Side-chain substitutions in a minibinder against an Oceanicaulis GrpB family protein

The target was a GrpB family protein from Oceanicaulis, possibly a single domain of it. The site lay on helices near its C-terminal end and on adjoining loops, where alanines and a few larger hydrophobic residues sat among charged side chains. The binder had 76 residues, and each design was made from, and compared with, the best design so far. All structures and binding effects described here were predicted by computation, and none was measured.

Target sequence: MGEDAAVFQLSPDPADARRRAEAAFETWRRQHGRQLPRTARIDHVGSTAIEGCETRGDLDIAVRVPEDAFGAARDYLDRTHAADTQAARRKGYAAFTAPGYALEVGVQLVVMGDEQDRLLDFRDALTSDRALLARYNALKRAYRGREMARYREAKAAFIRDILDT

Starting binder sequence: SVKNFMESVFAEYARFKDRSEFIQYLQELLEELEKMDDLNEKDRRYIRELKKLLKIVQKGEGADFSGIFNIFKKAV

The first design carried Tyr25→Phe, in the binder's second helix, where the tyrosine lay against the target's Ala138, Leu139 and Ala142. It scored far below the starting design. No reliable binding arrangement was predicted. Only a hydroxyl group had been removed, which suggests that it mattered, although the contacts did not show why.

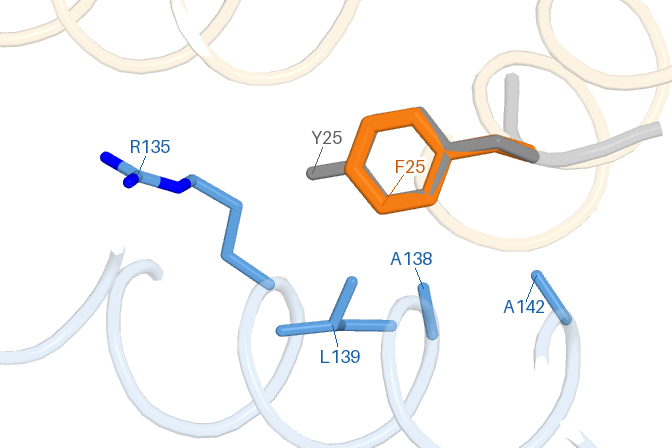
Tyr25→Phe near the target's Arg135, Ala138, Leu139 and Ala142, with the old side chain gray, the new one orange and target residues blue. Throughout, dashed lines are the polar contacts of just the one model drawn; the text goes by what most predictions agree on, which may be fewer bonds.

Met36→Ile altered a binder loop residue that rested on the target's Arg130. This design was far inferior by the score. Isoleucine still reached Arg130, but in the binder's first helix Phe5 lost the target's Ala131 and Val9 lost its Arg135. The branched side chain may have changed how the binder sat.

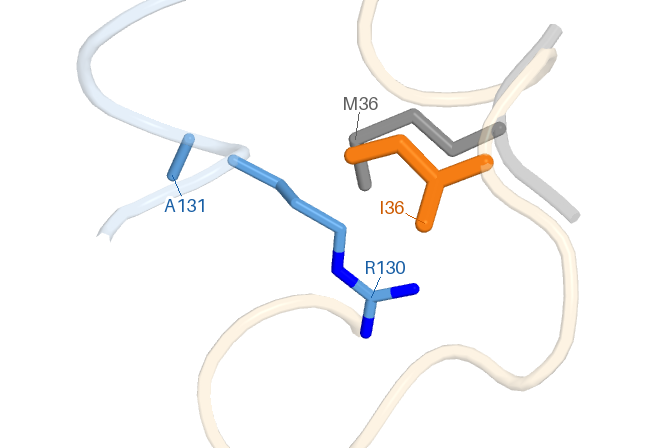
Met36→Ile with the target's Arg130 and Ala131.

In the same loop, Asn40→Thr replaced a residue that only grazed the target's Arg130. The score was about level, and the substitution was not kept. Threonine was equally peripheral, so there was probably little to gain or lose.

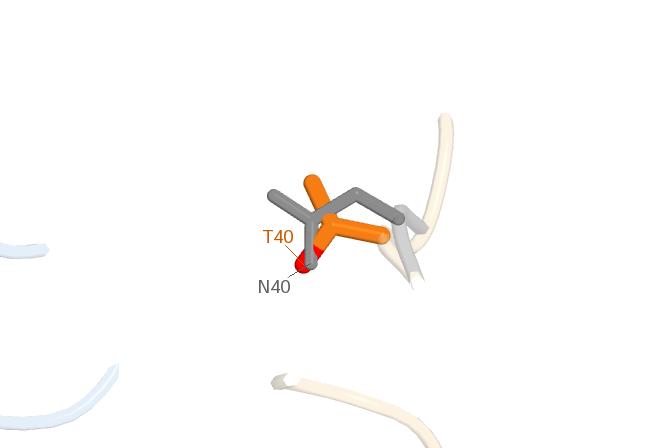
Asn40→Thr, with no target residue near enough to be drawn.

Leu33→Ala and Tyr46→His were made together. The leucine, in the binder's second helix, covered the target's Ala131 and Ala134, and the tyrosine, in the third, also met Ala131. The pair scored far below the starting design, and the complex could not be modelled with confidence. Alanines protrude little, so shrinking both of their partners may have left a gap, although neither substitution was tested alone.

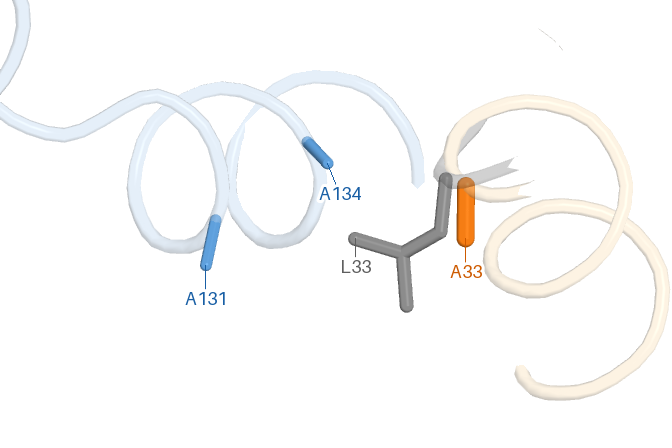
Leu33→Ala with the target's Ala131 and Ala134.

Glu28→Leu changed a second-helix residue that lay against the target's Ala138 and Arg141 and formed salt bridges with its Arg141 and Arg144. The design scored far above the starting one and became the best design so far. Leucine gave up the salt bridges, kept the packing and added the target's Ala142. Covering two alanines and the aliphatic stem of an arginine was probably worth more than exposed ion pairs, for which water competes. All later designs inherited Leu28.

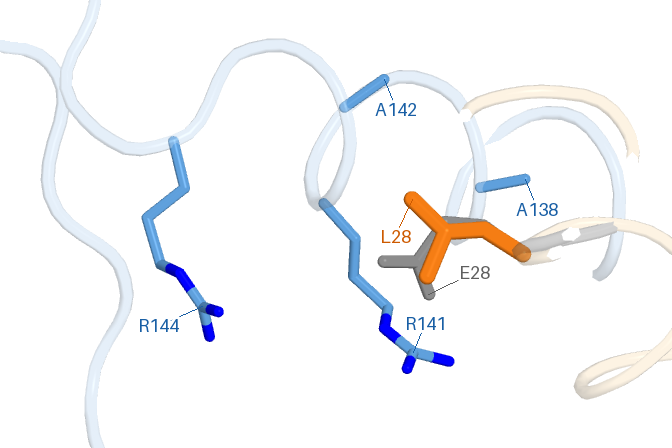
Glu28→Leu with the target's Ala138, Arg141, Ala142 and Arg144.

The next design combined Glu12→Gln in the first helix with Glu31→Arg in the second. These glutamates had formed salt bridges with the target's Arg135 and Arg141, respectively. By the score, the result was far inferior to the best design so far. Gln12 merely brushed the target's Leu139 and Phe158, Arg31 found no lasting partner, and the binder's Arg15 came near the like charge of the target's Arg160. Removing two acids and adding a base probably suited this arginine-rich surface poorly.

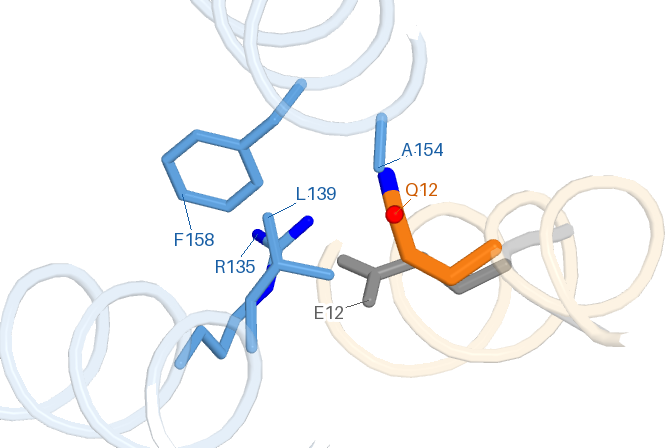
Glu12→Gln with the target's Arg135, Leu139, Ala154 and Phe158.

Leu29→Tyr enlarged a second-helix residue seated on the target's Ala134, Arg135 and Ala138. It scored far below the best design so far. Tyrosine kept those contacts and hydrogen-bonded to the backbone of the target's Ala131, while the binder's Ser8 gained hydrogen bonds to Arg135. However, the binder's Phe5 and Val9 both lost that arginine, and its Glu12 approached the target's acidic Asp161. The added hydrogen bonds apparently did not make up for the disturbed packing.

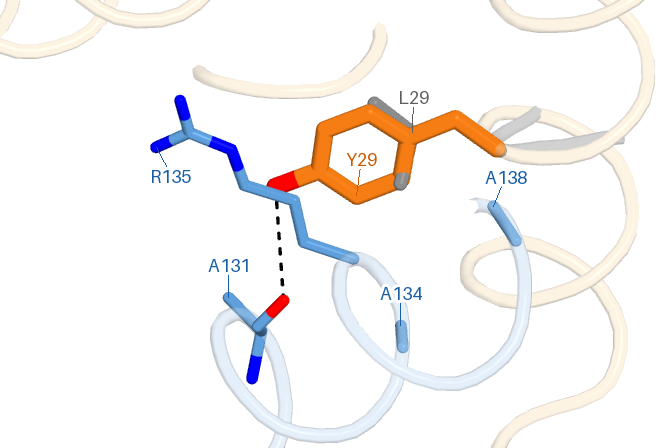
Leu29→Tyr with the target's Ala131, Ala134, Arg135 and Ala138.

Leu29→Phe, at the same position, was then paired with Glu21→Asp, which shortened a second-helix acid bridging to the target's Arg146. This design scored on a par with the best so far and was not adopted. Asp21 retained the salt bridge, and Phe29 kept the leucine's partners. The changes at the binder's Ser8 and Glu12 recurred and its Phe16 lost the target's Ala142, but the first helix held its packing on Arg135. The earlier penalty may therefore have come from tyrosine's hydroxyl more than from its ring.

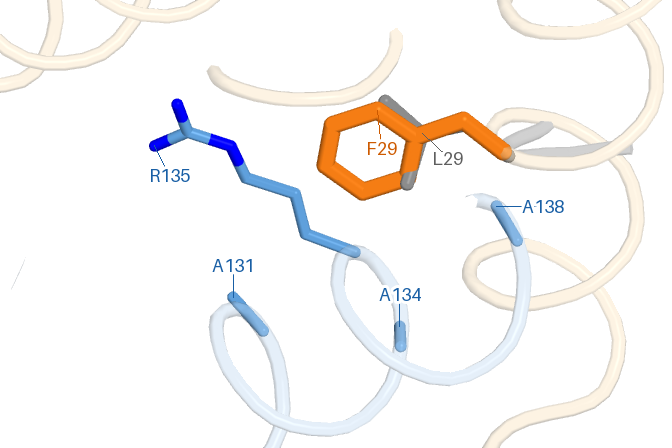
Leu29→Phe with the target's Ala131, Ala134, Arg135 and Ala138.

Glu12→Arg and Glu31→Asp again altered the binder's partners for the target's Arg135 and Arg141. The score fell far below that of the best design so far. Asp31 preserved its salt bridge, whereas Arg12 had none and only skimmed the target's Leu139 and Ala154. The binder's Val9, Arg15 and Phe16 also lost contacts. Charge reversal beside Arg135 was the likelier cause, though it was not isolated.

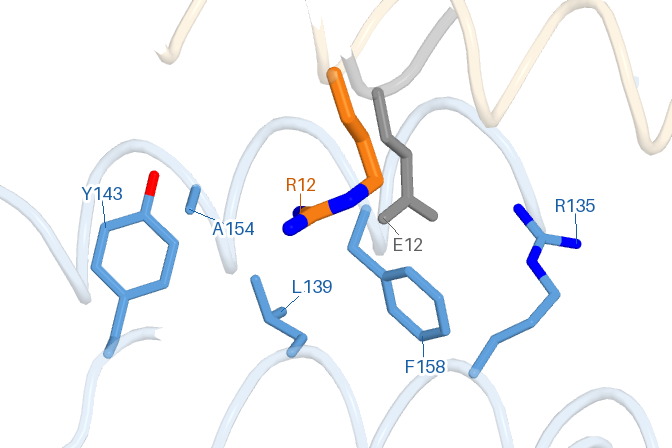
Glu12→Arg with the target's Arg135, Leu139, Tyr143, Ala154 and Phe158.

Glu31→Gln, made alone, neutralized one of the acids paired with the target's Arg141. The score was essentially unchanged, and Glu31 was retained. Glutamine replaced the salt bridge with a hydrogen bond to the same arginine. Charge thus seemed dispensable here, which pointed toward position 12 in the two paired losses, although Arg31 could have carried its own cost.

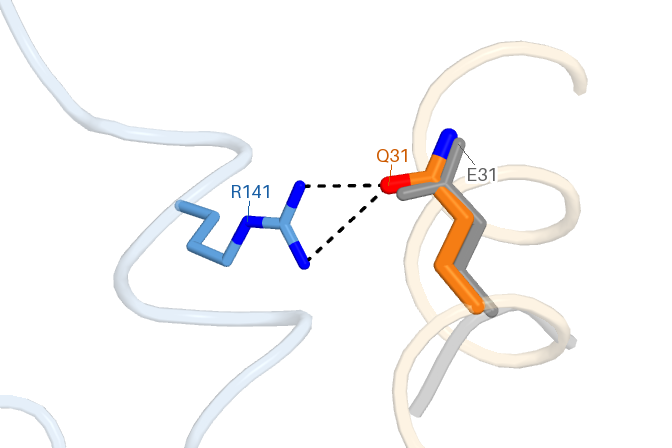
Glu31→Gln with the target's Arg141.

Two binder loops were changed by Phe16→Pro and Leu39→Phe. Phe16 had rested on the target's Ala142 and Tyr143, while Leu39 had scarcely reached its Arg130. The design proved far inferior by the score. Neither new residue held a contact, and the binder shifted, losing the Val9 and Glu12 interactions with the target's Arg135 and the hydrogen bond between Arg15 and the target's Tyr143. Proline removed an aromatic surface and restricted the backbone, either of which could have displaced the first helix, but Phe39 may have contributed.

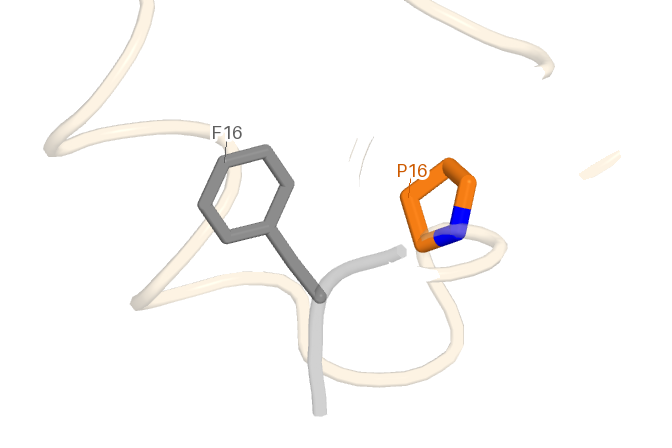
Phe16→Pro, with the old binder laid onto the new pose and no target residue near enough to be drawn.

Phe16→Asp replaced the same ring over the target's Ala142 and Tyr143, alongside Asp37→Val in a loop residue with a backbone hydrogen bond to the target's Arg130. This pair scored below the best design so far. Val37 kept that bond, but Asp16 made no stable contact. The binder's Arg15 lost the target's Tyr143 and Ala157, and its Tyr25 lost Ala142. Both designs lacking Phe16 were thus consistent with its ring anchoring this end of the interface.

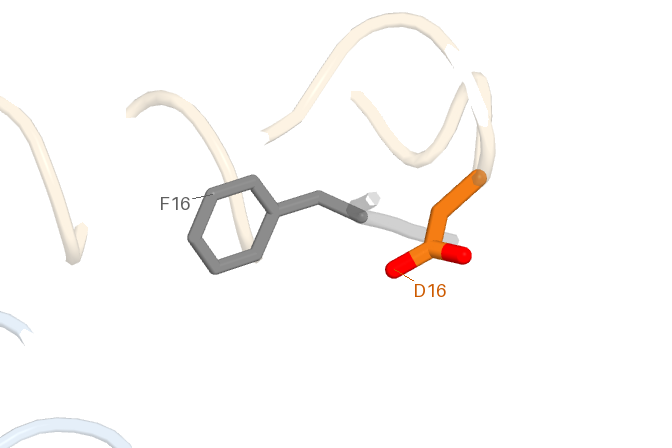
Phe16→Asp, with the old binder laid onto the new pose and no target residue near enough to be drawn.

Val9→Tyr introduced a large ring where a small first-helix residue had touched the target's Arg135. It scored far below the best design so far. Tyrosine made no persistent contact with the target, and the binder's Phe5 lost Arg135, although its Arg15 gained the target's Phe158. The ring was probably too bulky for the space the valine had filled.

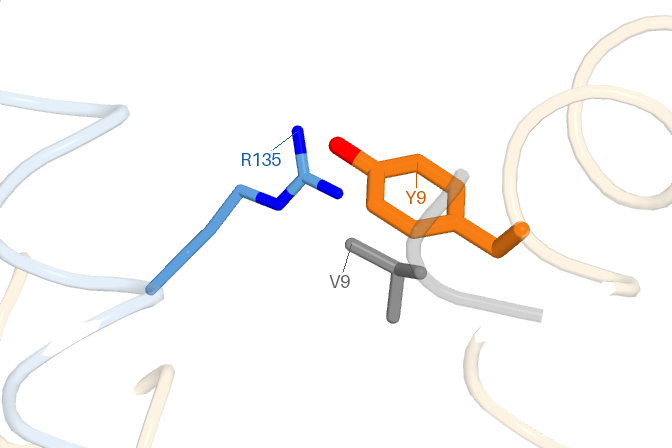
Val9→Tyr with the target's Arg135.

Leu29→Phe was also made by itself, over the target's Ala134, Arg135 and Ala138. Its score roughly matched the best so far, and Leu29 stayed. Phenylalanine held all three contacts. The binder's Phe5 gained the target's Leu132 and its Ser8 bonded to Arg135, while its Phe16 lost Ala142. These changes may have cancelled out, and the result implied that Asp21 had also been close to neutral.

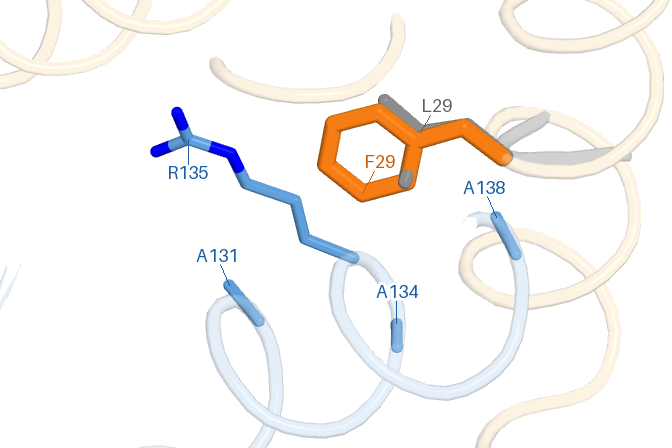
Leu29→Phe with the target's Ala131, Ala134, Arg135 and Ala138.

Glu32→Met replaced a second-helix acid that touched the target's Ala134 and Asn137 and bridged to its Arg141, while lying near the like charge of its Glu54. By the score, this design was far inferior. Methionine lay against Asn137, Ala138 and Arg141, but the salt bridge was gone, as was that of the binder's Glu31. Leaving Arg141 without either acid probably cost more than relieving the repulsion gained. The exchange of acid for hydrophobe that had helped at position 28 did not transfer one helical turn along.

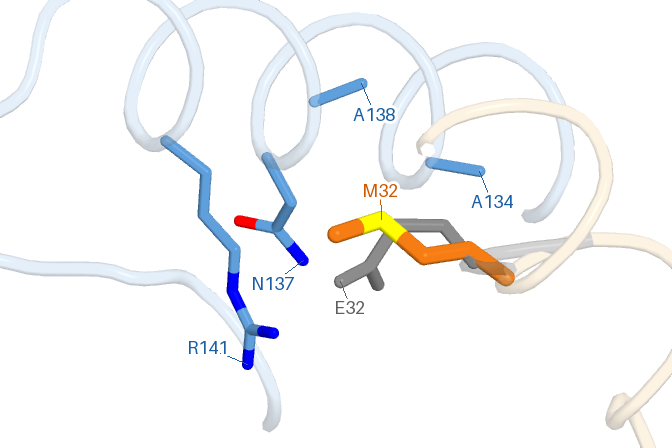
Glu32→Met with the target's Ala134, Asn137, Ala138 and Arg141.

Glu12→Asp and Arg15→Tyr were combined in the first helix. Glu12 had bridged to the target's Arg135, and Arg15 had touched its Ala154 and Ala157 and made a backbone hydrogen bond with its Tyr143. The design scored above the best so far and replaced it. Asp12 kept the salt bridge. Tyr15 kept the backbone bond, packed against the target's Leu139, Ala157 and Phe158, and hydrogen-bonded to its Asp161. The binder's Phe16 gained Leu139, while its Tyr25 lost Ala142 and its Leu33 lost Ala131. An aromatic ring with a polar tip plausibly suited this hydrophobic patch edged by an acid, but the two substitutions shared the credit.

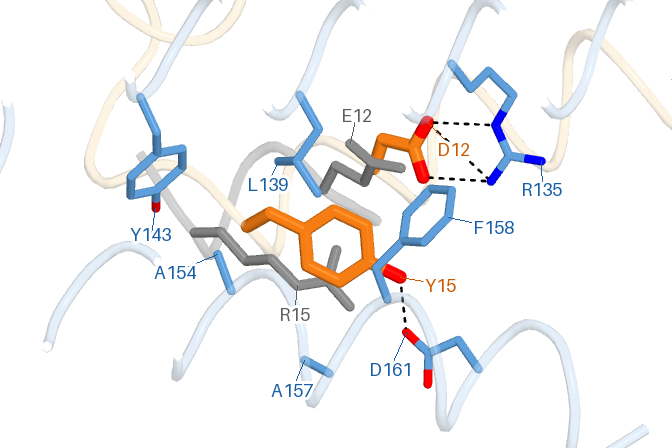
Arg15→Tyr and Glu12→Asp with the target's Arg135, Leu139, Tyr143, Ala154, Ala157, Phe158 and Asp161.

This design was the best overall. It carried Glu12→Asp, Arg15→Tyr and Glu28→Leu, scored far above the starting design, and had a confidently predicted interface.

Final binder sequence: SVKNFMESVFADYAYFKDRSEFIQYLQLLLEELEKMDDLNEKDRRYIRELKKLLKIVQKGEGADFSGIFNIFKKAV

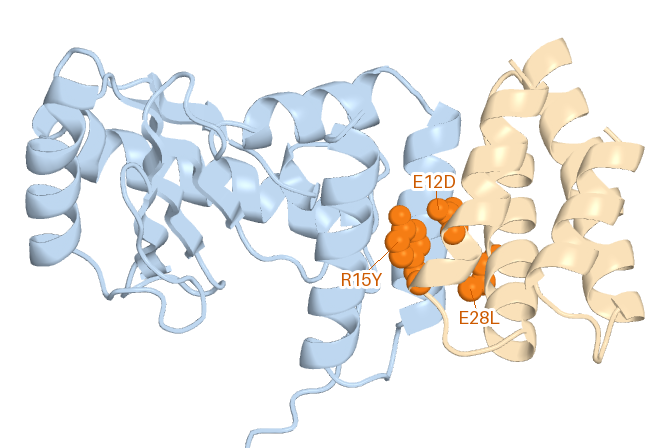
The final complex, with the target pale blue, the binder pale orange and the side chains that differ from the start as orange spheres.

The predictions favored a binder that covered the target's alanine-rich helical face with hydrophobic side chains: tyrosine at binder position 25, leucine at 28, and leucine or phenylalanine at 29, with Leu33 and Tyr46 left in place. Aromatic residues at 15 and 16 appeared to suit the patch around the target's Leu139, Tyr143 and Phe158. Around this core, the predictions favored acids at binder position 12 for the target's Arg135 and at 32 for its Arg141. Either acid served at 21, glutamine was tolerated at 31, and threonine at 40. They disfavored tyrosine at 9 or 29, phenylalanine at 25, methionine at 32 and isoleucine at 36, as well as designs that removed the ring at 16 or put a positive charge in place of the acids facing the target's arginines.